# Remodelling an 82-residue minibinder on a thiamine pyrophosphate enzyme domain

The target is the N-terminal TPP-binding domain of a bacterial thiamine pyrophosphate enzyme: MKENVEIKLTNQFCEILTANGFNFVSGVPCGVQKYIIANFSNNSKIKHIPATRESEALGIATGAFLSGERPIVYMQNSGLMNSINDINSLLIPYKIPILLLVTLRGAPGEDAPQHLINGRSTIRILDTIGISAQILTKENMKLIAQSSKTWLKEKQTPAVILIIKGILK

The starting minibinder is: MEPEVEEKDGMIILRFKADPQTLEEAEEAREEVIEYLESQGYKLIRKYSLQRLLIEGPDGKKYDALLDFKNGYIVVIVELEN

Folding the sequences together gives this model.
């Protein structure tokens, strides 16, 4: 079943994130990330505090970072756009390196590299404000997680992993 | 290194045979991609992320080179019609 493949790939991604040291999660739940959220909720190594608004999730994650945790915040692309002020006014100037898992609507495509085309506008916007944005696939999970971890450590600003609906199949 | 080259729908698509397993290997392979692009008349302006380079074409215009890792290849897109 397609759901079994998506669950397995999602669990693989979450395990890669845990192995890279991420241990605190907040965010605004959405259906596209339901298996990621379920994995985080069932992982005893992860403290998971869901929020109702993206600004709340970012505030929670900021506190977690200042307390020594390595935070992740999940949201939809629209929530990311609504969070630009928080990113520019809090996260970047105070050097709060939160990993953002951001879902995008769109078809991932069967051919490389349709996912890159589908994500390019979001990538360009995020680059304008000086943060990393990279698109997750089943083939690049390990490299993207490592690249994001390196960015967070070296730049002390947010890094974004973009998840196109249907990409983990 | 010589990629497979395809021009399609206002894009140049390059496929370099490479299967990096670590970030260091991926960055080294990307340097070979940059060298190839430079040999074709492009100039690297800036590295934004593992997946995105800003380059200048022979025409003096700026382009995004977007890249990813798939099935033993580095796939690179240069979208000529921005």
């Amino acid at each position: 079943m397609k759901e079994n493949v998506e669950i397995k790939l999602t669990n693989q991604f979450c395990e890669i994130l845990t192995a890279n040291g991420f241990n605190f999660v907040s965010g605004v739940p959405c259906g596209v990330q339901k298996y990621i959220i379920a994995n985080f909720s069932n992982n005893s190594k992860i403290k998971h505090i869901p929020a109702t608004r993206e600004s709340e999730a970012l505030g929670i994650a900021t506190g977690a970072f200042l307390s020594g945790e390595r935070p992740i915040v999940y949201m939809q692309n629209s929530g990311l756009m609504n969070s630009i002020n928080d990113i520019n006014s809090l996260l970047i100037p105070y050097k709060i390196p939160i990993l953002l898992l951001v879902t995008l609507r769109g078809a991932p495509g069967e051919d490389a590299p349709q996912h890159l085309i589908n994500g390019r506008s979001t990538i360009r916007i995020l680059d304008t404000i000086g943060i990393s944005a990279q698109i997750l696939t089943k083939e690049n999970m390990k490299l993207i997680a490592q690249s994001s971890k390196t960015w967070l450590k070296e730049k002390q600003t947010p890094a974004v992993i973009l998840i196109i609906k249907g990409i983990l199949k | 290194m010589e990629p497979e080259v395809e021009e399609k729908d206002g894009m140049i698509i390059l496929r370099f045979k490479a299967d990096p397993q670590t970030l260091e290997e991926a960055e080294e392979a990307r340097e070979e991609v940059i060298e190839y692009l430079e040999s074709q008349g492009y100039k690297l302006i800036r590295k934004y992320s593992l997946q995105r380079l800003l380059i200048e074409g022979p025409d003096g215009k700026k382009y995004d080179a977007l890249l990813d890792f798939k099935n033993g290849y580095i796939v690179v897109i240069v979208e000529l019609e921005n």

The site centers on a target helix carrying Leu116, Ile117, Arg120 and Arg124, with Asp127 beyond. Beside it lie a strand (Ala133 to Ile135), a loop (Glu139, Asn140) and a second helix running from Lys142 to Thr150. The surface is therefore mixed: greasy patches interrupted by positive charge. The binder meets it with the start of helix 1 and with strands 3 to 6. Binder numbers stop at 82, and every target residue discussed is numbered above 110.

All structures and binding changes here are computed by a model, not measured in a lab. Each trial is compared with the template, the best design so far, which at first is the starting design.

## Trial 1: S49P

Proline replaces Ser49 on binder strand 3. Once S49P is in the sequence, affinity is predicted to be about unchanged, and the template stays as it was. Ser49 rests against the target's Gln134; Pro49 leans on the target's Trp151 instead. The neighboring Leu50 loses its backbone hydrogen bond to Gln134. The new contact may roughly offset these losses.

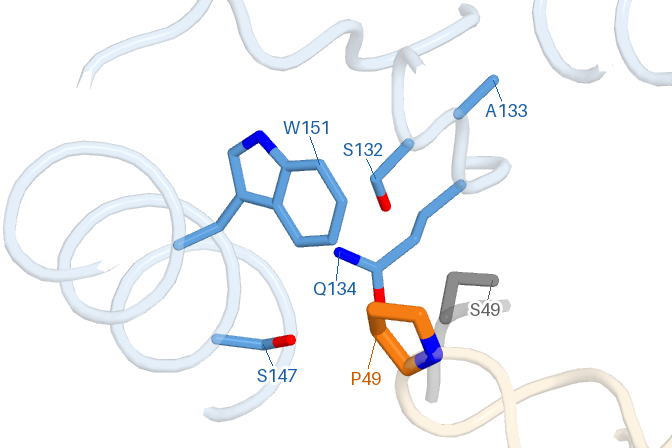
Close-up of S49P, with the old side chain in gray, the new one in orange and target residues, including Gln134 and Trp151, in blue. Only one of the repeated predictions is pictured each time, with dashes for its possible hydrogen bonds; the discussion ignores those that don't recur across predictions.

## Trial 2: L23I

Isoleucine replaces Leu23 at the start of binder helix 1. Per the model, L23I probably impairs recognition of the target, and by a large margin, so the change is not kept. Leu23 touches the target's Gln146, Ser147 and Thr150, and its backbone hydrogen-bonds to Gln146. Ile23 keeps Gln146 and Ser147 but loses Thr150 and the hydrogen bond. The two side chains are equally greasy and equal in size, so the difference probably lies in their shape.

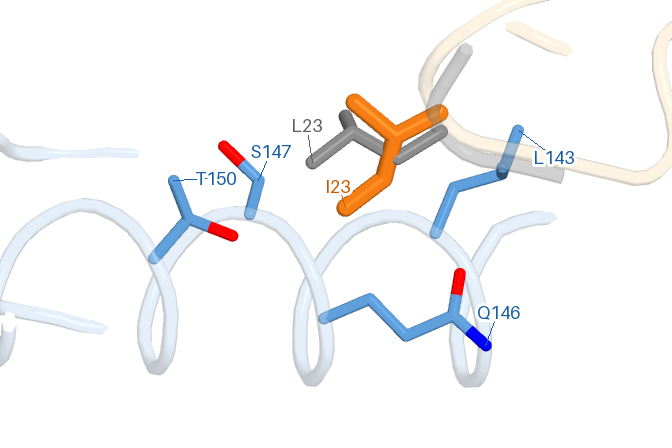
Close-up of L23I beside target residues Leu143, Gln146, Ser147 and Thr150.

## Trial 3: L23Y/Q51L/F69Y

Three changes arrive together: tyrosine at helix position 23, leucine at loop position 51 and tyrosine at position 69 on strand 5. The verdict on L23Y/Q51L/F69Y is strongly reduced predicted binding, and the template stands. In the template, Gln51 touches the target's Leu116, Gln134 and Ile144, and its side chain hydrogen-bonds to the backbone of Ile135. Phe69 sits against Leu143. The model cannot place the variant reliably, so its new contacts cannot be read. Leucine cannot make the hydrogen bond of Gln51, which may contribute, but the trial does not separate the three.

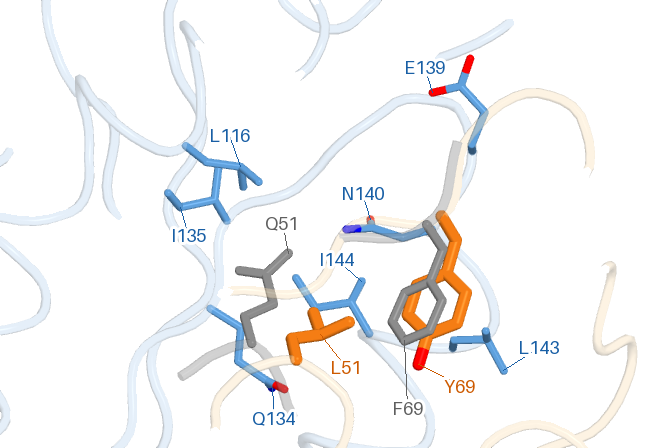
Close-up of Q51L and F69Y near target residues Leu116, Gln134, Ile135, Leu143 and Ile144.

## Trial 4: S49L

Position 49 returns, this time with leucine. The modeled complex suggests that S49L, versus the template, loosens binding to the target considerably; the change is dropped. Small, polar Ser49 touches the target's Gln134. With leucine there, the predicted arrangement is too uncertain to interpret. Leucine is bulkier than either serine or the tolerated proline, so size is a plausible cause.

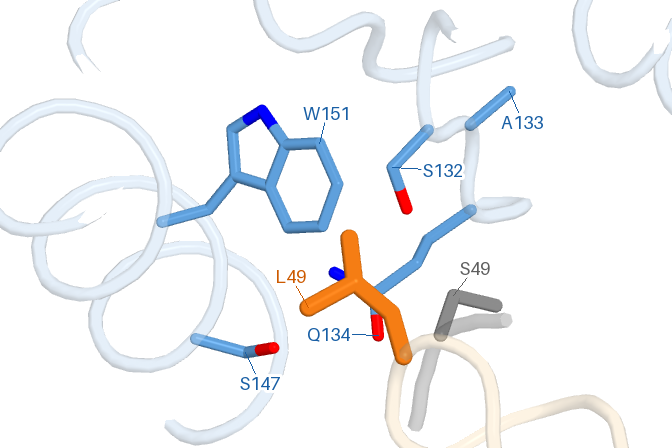
Close-up of S49L near target residues Ala133, Gln134, Ser147 and Trp151.

## Trial 5: R52A/L66M/I77K

Alanine replaces Arg52 on strand 4, methionine Leu66 on strand 5 and lysine Ile77 on strand 6. R52A/L66M/I77K within the binding region of the binder is predicted to disfavor binding to the target, and the template is retained. Arg52 pairs with the target's Asp127 but lies near the like-charged Arg124; Ala52 touches only Ile123. Met66 keeps its neighbor's place against Leu116. Lys77 still meets Pro113 but loses Ile117. A charged lysine probably suits that greasy spot poorly, though the decline cannot be assigned to one change.

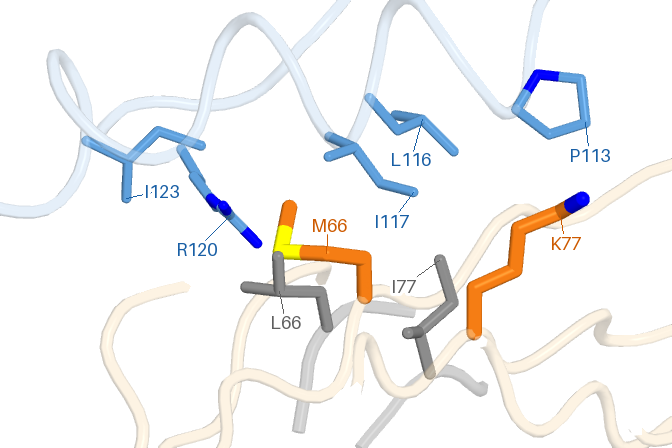
Close-up of L66M and I77K near target residues Pro113, Leu116, Ile117, Arg120 and Ile123.

## Trial 6: L50E

Glutamate replaces Leu50 in the binder loop after strand 3. Once L50E is in the sequence, affinity is predicted to be far lower, and the template is unchanged. Leu50 lies against the target's Leu143 and Ser147, while its backbone hydrogen-bonds to Gln134. The variant yields no dependable complex from which to read replacements. The likely problem is a negative charge where a greasy side chain had met Leu143.

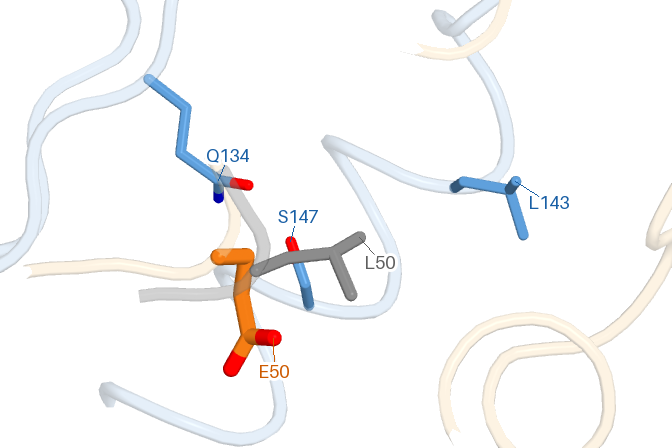
Close-up of L50E beside target residues Gln134, Leu143 and Ser147.

## Trial 7: R52M

Methionine replaces Arg52 on strand 4. Per the model, R52M probably enhances recognition of the target, a plain gain, and the variant becomes the new template. The salt bridge from Arg52 to the target's Asp127 disappears, but so does the like charge near Arg124. Met52 now lies against Arg120 and Ile123, and the binder's Asp64 adds a salt bridge to Arg120. Removing the repulsion while keeping a long, greasy side chain probably outweighs the lost pairing.

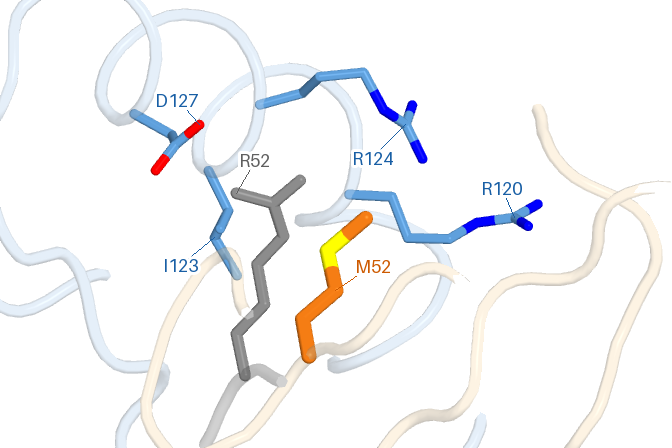
Close-up of R52M near target residues Arg120, Ile123, Arg124 and Asp127.

## Trial 8: T22E

Glutamate replaces Thr22, in the loop just before helix 1. The verdict on T22E is unchanged predicted binding, so the template stays. Thr22 has only slight contact with the target's Leu143 and Gln146. Glu22 forms a salt bridge with Lys142 and a hydrogen bond to Gln146. Elsewhere, Leu50 regains its backbone hydrogen bond to Gln134, while Leu80 loses its own to Arg120. The charges match well, yet the contacts do not show why no overall gain follows.

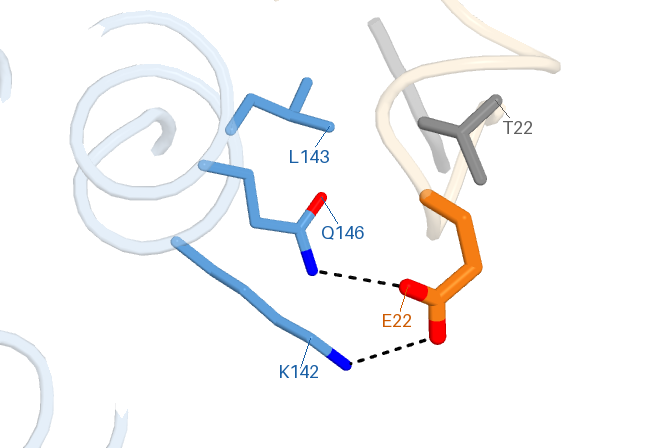
Close-up of T22E beside target residues Lys142, Leu143 and Gln146.

## Trial 9: Y48H/Q51E/N82W

Histidine replaces Tyr48 on strand 3, glutamate Gln51 in the loop and tryptophan Asn82 at the C-terminus. The modeled complex suggests that Y48H/Q51E/N82W, versus the template, greatly loosens binding to the target, and none of it is carried forward. Tyr48 hydrogen-bonds to the target's Arg124 and also touches Asp127. Gln51 holds the backbone of Ile135, and Asn82 meets Arg120 and Arg124. The new pose is not trustworthy, so these losses cannot be apportioned. Swapping neutral Gln51 for a charged residue beside Leu116 may be part of the cost.

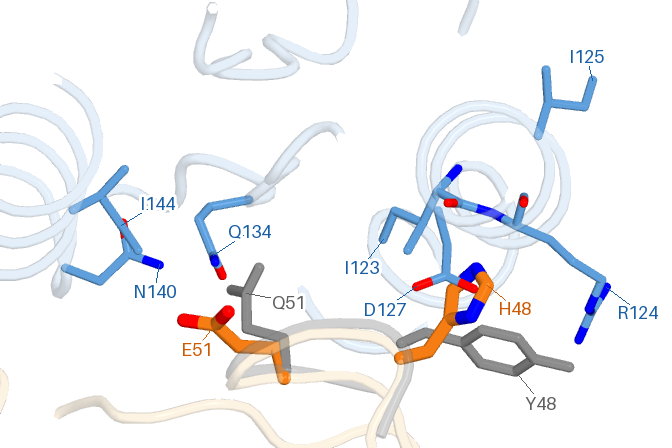
Close-up of Y48H and Q51E, the variant laid onto the earlier design's pose, near target residues Arg124, Asp127, Gln134 and Ile144.

## Trial 10: D64V/E79Q/L80M

Valine replaces Asp64 on strand 5, while glutamine and methionine replace Glu79 and Leu80 on strand 6. D64V/E79Q/L80M within the binding region of the binder is predicted to disfavor binding to the target strongly; the template remains. Asp64 has salt bridges to the target's Arg120 and Arg124, and Glu79 has one to Arg120. Val64 merely grazes both arginines, Gln79 shifts to Ile117, and position 80 loses its backbone hydrogen bond to Arg120. Removing two negative charges facing arginines is the likeliest reason, though the changes are not separated.

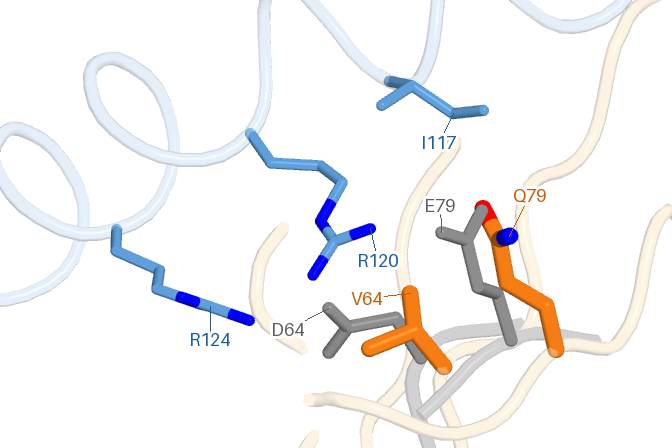
Close-up of D64V and E79Q near target residues Ile117, Arg120 and Arg124.

## Trial 11: L23I/L80A/E81D

Isoleucine is placed at position 23 again, now with alanine at 80 and aspartate at 81. Once L23I/L80A/E81D is in the sequence, affinity is predicted to be lower, and the template holds. Ile23 keeps the target's Ser147 but loses Thr150 and the backbone hydrogen bond to Gln146. Ala80 retains its backbone hydrogen bond to Arg120, and position 81 has little contact either way. The losses at position 23 echo those of L23I alone, so that change probably contributes.

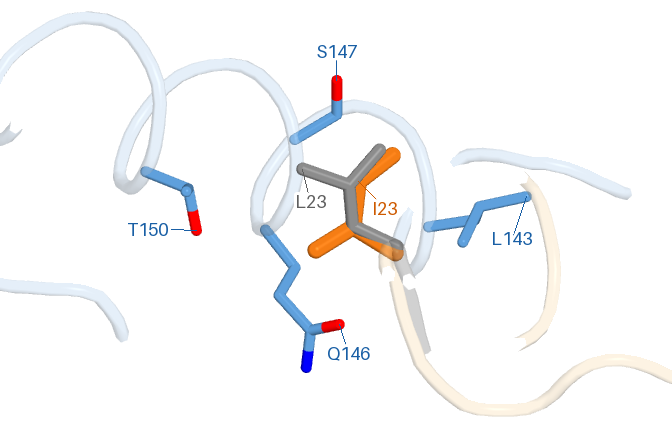
Close-up of L23I beside target residues Leu143, Gln146, Ser147 and Thr150.

## Trial 12: T22E/V33I/E79I

Glutamate at loop position 22 now comes with isoleucine at position 33 in helix 1 and at position 79 on strand 6. Per the model, T22E/V33I/E79I probably enhances recognition of the target, again a plain gain, and all three changes enter the new template. Glu22 pairs with the target's Lys142 and hydrogen-bonds to Gln146. Position 33 has no steady target contact before or after. Glu79 gives up its salt bridge to Arg120, and Ile79 rests against that same residue. Since T22E alone is neutral, the gain may need the other changes, but their shares are unknown.

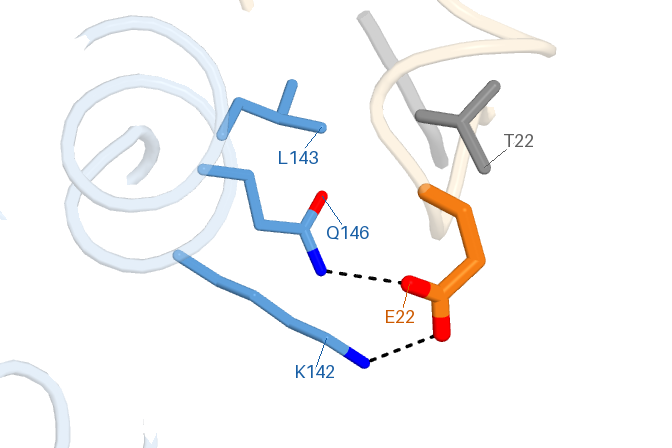
Close-up of T22E beside target residues Lys142, Leu143 and Gln146.

## Trial 13: D64T/L66V/L67V

Three strand 5 residues change: threonine at 64 and valine at 66 and 67. The verdict on D64T/L66V/L67V is reduced predicted binding, and the template is kept. Thr64 still touches the target's Arg120 but loses the salt bridges to Arg120 and Arg124. Val66 keeps Leu116 and Arg120 but not Ile117, while position 67 hardly reaches the target in either form. The binder's Glu81 gains a salt bridge to Arg124. Loss of the charge at 64 probably matters, although the trial does not isolate it.

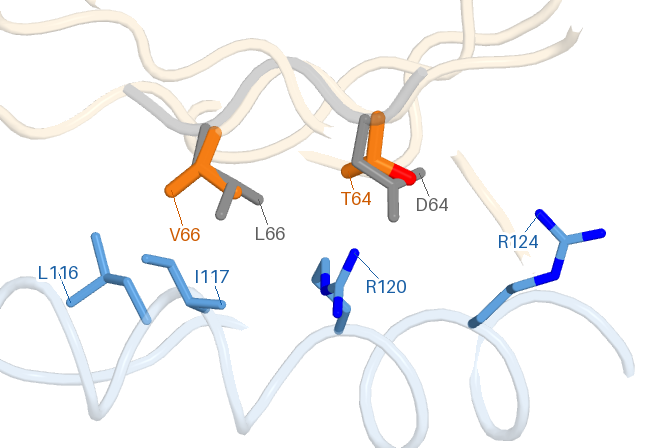
Close-up of D64T and L66V near target residues Leu116, Ile117, Arg120 and Arg124.

## Trial 14: L23V/D68F/N82E

Valine goes in at position 23, phenylalanine at 68 on strand 5 and glutamate at 82. The modeled complex suggests that L23V/D68F/N82E, versus the template, loosens binding to the target, so the template stays. Val23 keeps the contacts with the target's Gln146 and Ser147 and the backbone hydrogen bond. Phe68 adds Ala112 and Pro113 to the existing contact with Leu116. Glu82, however, loses Arg120, Ser121 and Arg124. That loss may outweigh the added greasy contact, though charge alone would not predict it beside two arginines.

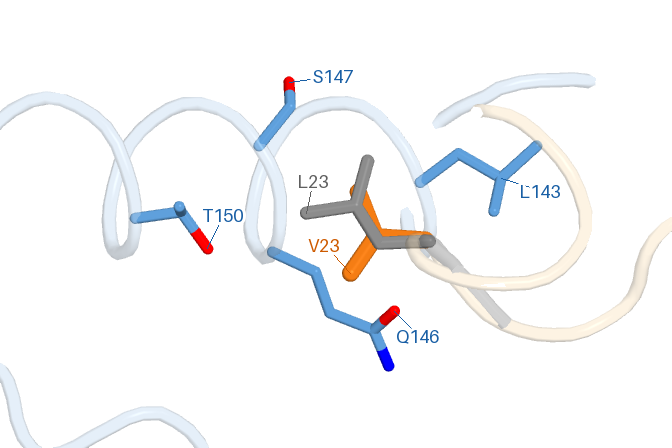
Close-up of L23V beside target residues Leu143, Gln146, Ser147 and Thr150.

## Trial 15: Q51H/F69R/N82E

Histidine replaces Gln51, arginine Phe69, and glutamate again Asn82. Q51H/F69R/N82E within the binding region of the binder is predicted to disfavor binding to the target strongly, and the template is untouched. His51 gains a hydrogen bond to the target's Asn140 but loses Ile144 and the bond to the backbone of Ile135. Arg69 still touches Leu143 and hydrogen-bonds to the backbone of Glu139. Glu82 again loses its target contacts. The new polar contacts apparently do not repay the losses, whose shares remain unresolved.

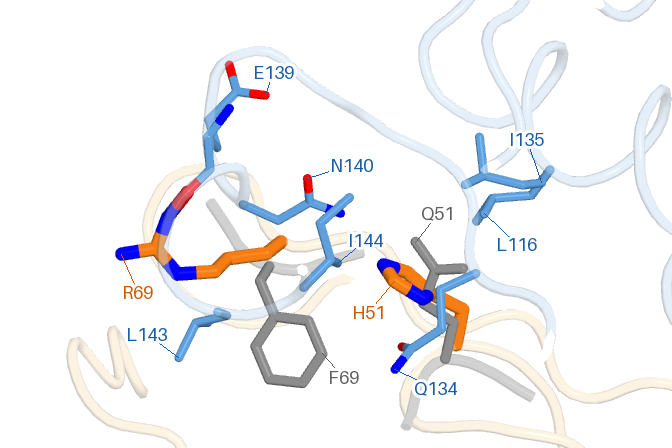
Close-up of Q51H and F69R near target residues Leu116, Gln134, Ile135, Glu139, Asn140 and Leu143.

## The final design

The best design is the template set in trial 12, carrying T22E, V33I, R52M and E79I. Its predicted binding is far better than that of the starting design, and its modeled interface is confident: MEPEVEEKDGMIILRFKADPQELEEAEEAREEIIEYLESQGYKLIRKYSLQMLLIEGPDGKKYDALLDFKNGYIVVIVILEN

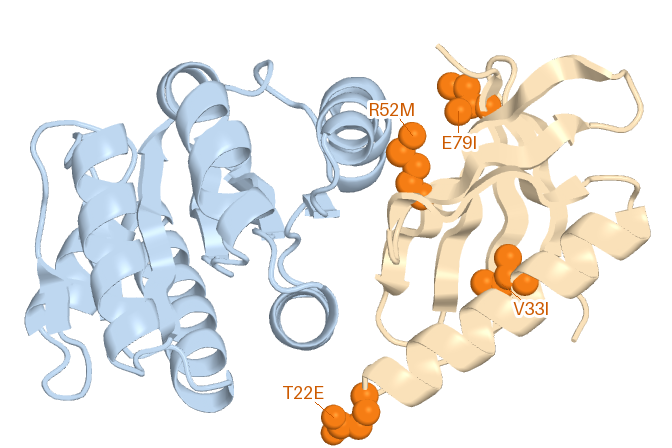
The whole final complex, with the target in pale blue, the binder in pale orange and the side chains that differ from the start as orange spheres.

## What this target wants from a binder

The predictions favor leucine at binder position 23, against the target's Gln146 and Ser147. Isoleucine alone is costly there, and tyrosine and valine appear only in weaker combinations. Position 50 also favors a greasy leucine near Leu143, not a negative charge. Position 49 tolerates serine or proline but not leucine.

Facing Arg120 and Arg124, the clearest single lesson is at position 52: a long, uncharged methionine is favored over arginine. Asp64 appears valuable for its salt bridges, since both variants lacking its charge fare worse, though always alongside other changes. Position 79 is subtler: isoleucine belongs to a winning combination, so a charge there does not seem essential while Asp64 remains.

Gln51 is best left alone on present evidence. Leucine, glutamate and histidine all appear in heavily weakened designs, but never by themselves. The same caution covers Phe69 against Leu143, Ile77 against Pro113 and Asn82 near the arginines. Glutamate at position 22 suits Lys142 and is neutral alone.

Overall, the predictions favor greasy side chains against Leu116 and Leu143, a negative charge at position 64 and a polar glutamine reaching the strand at Ile135. They advise against positive charge near Arg124, negative charge near Leu143 and bulk at position 49. Extra contacts are no guarantee of a better design.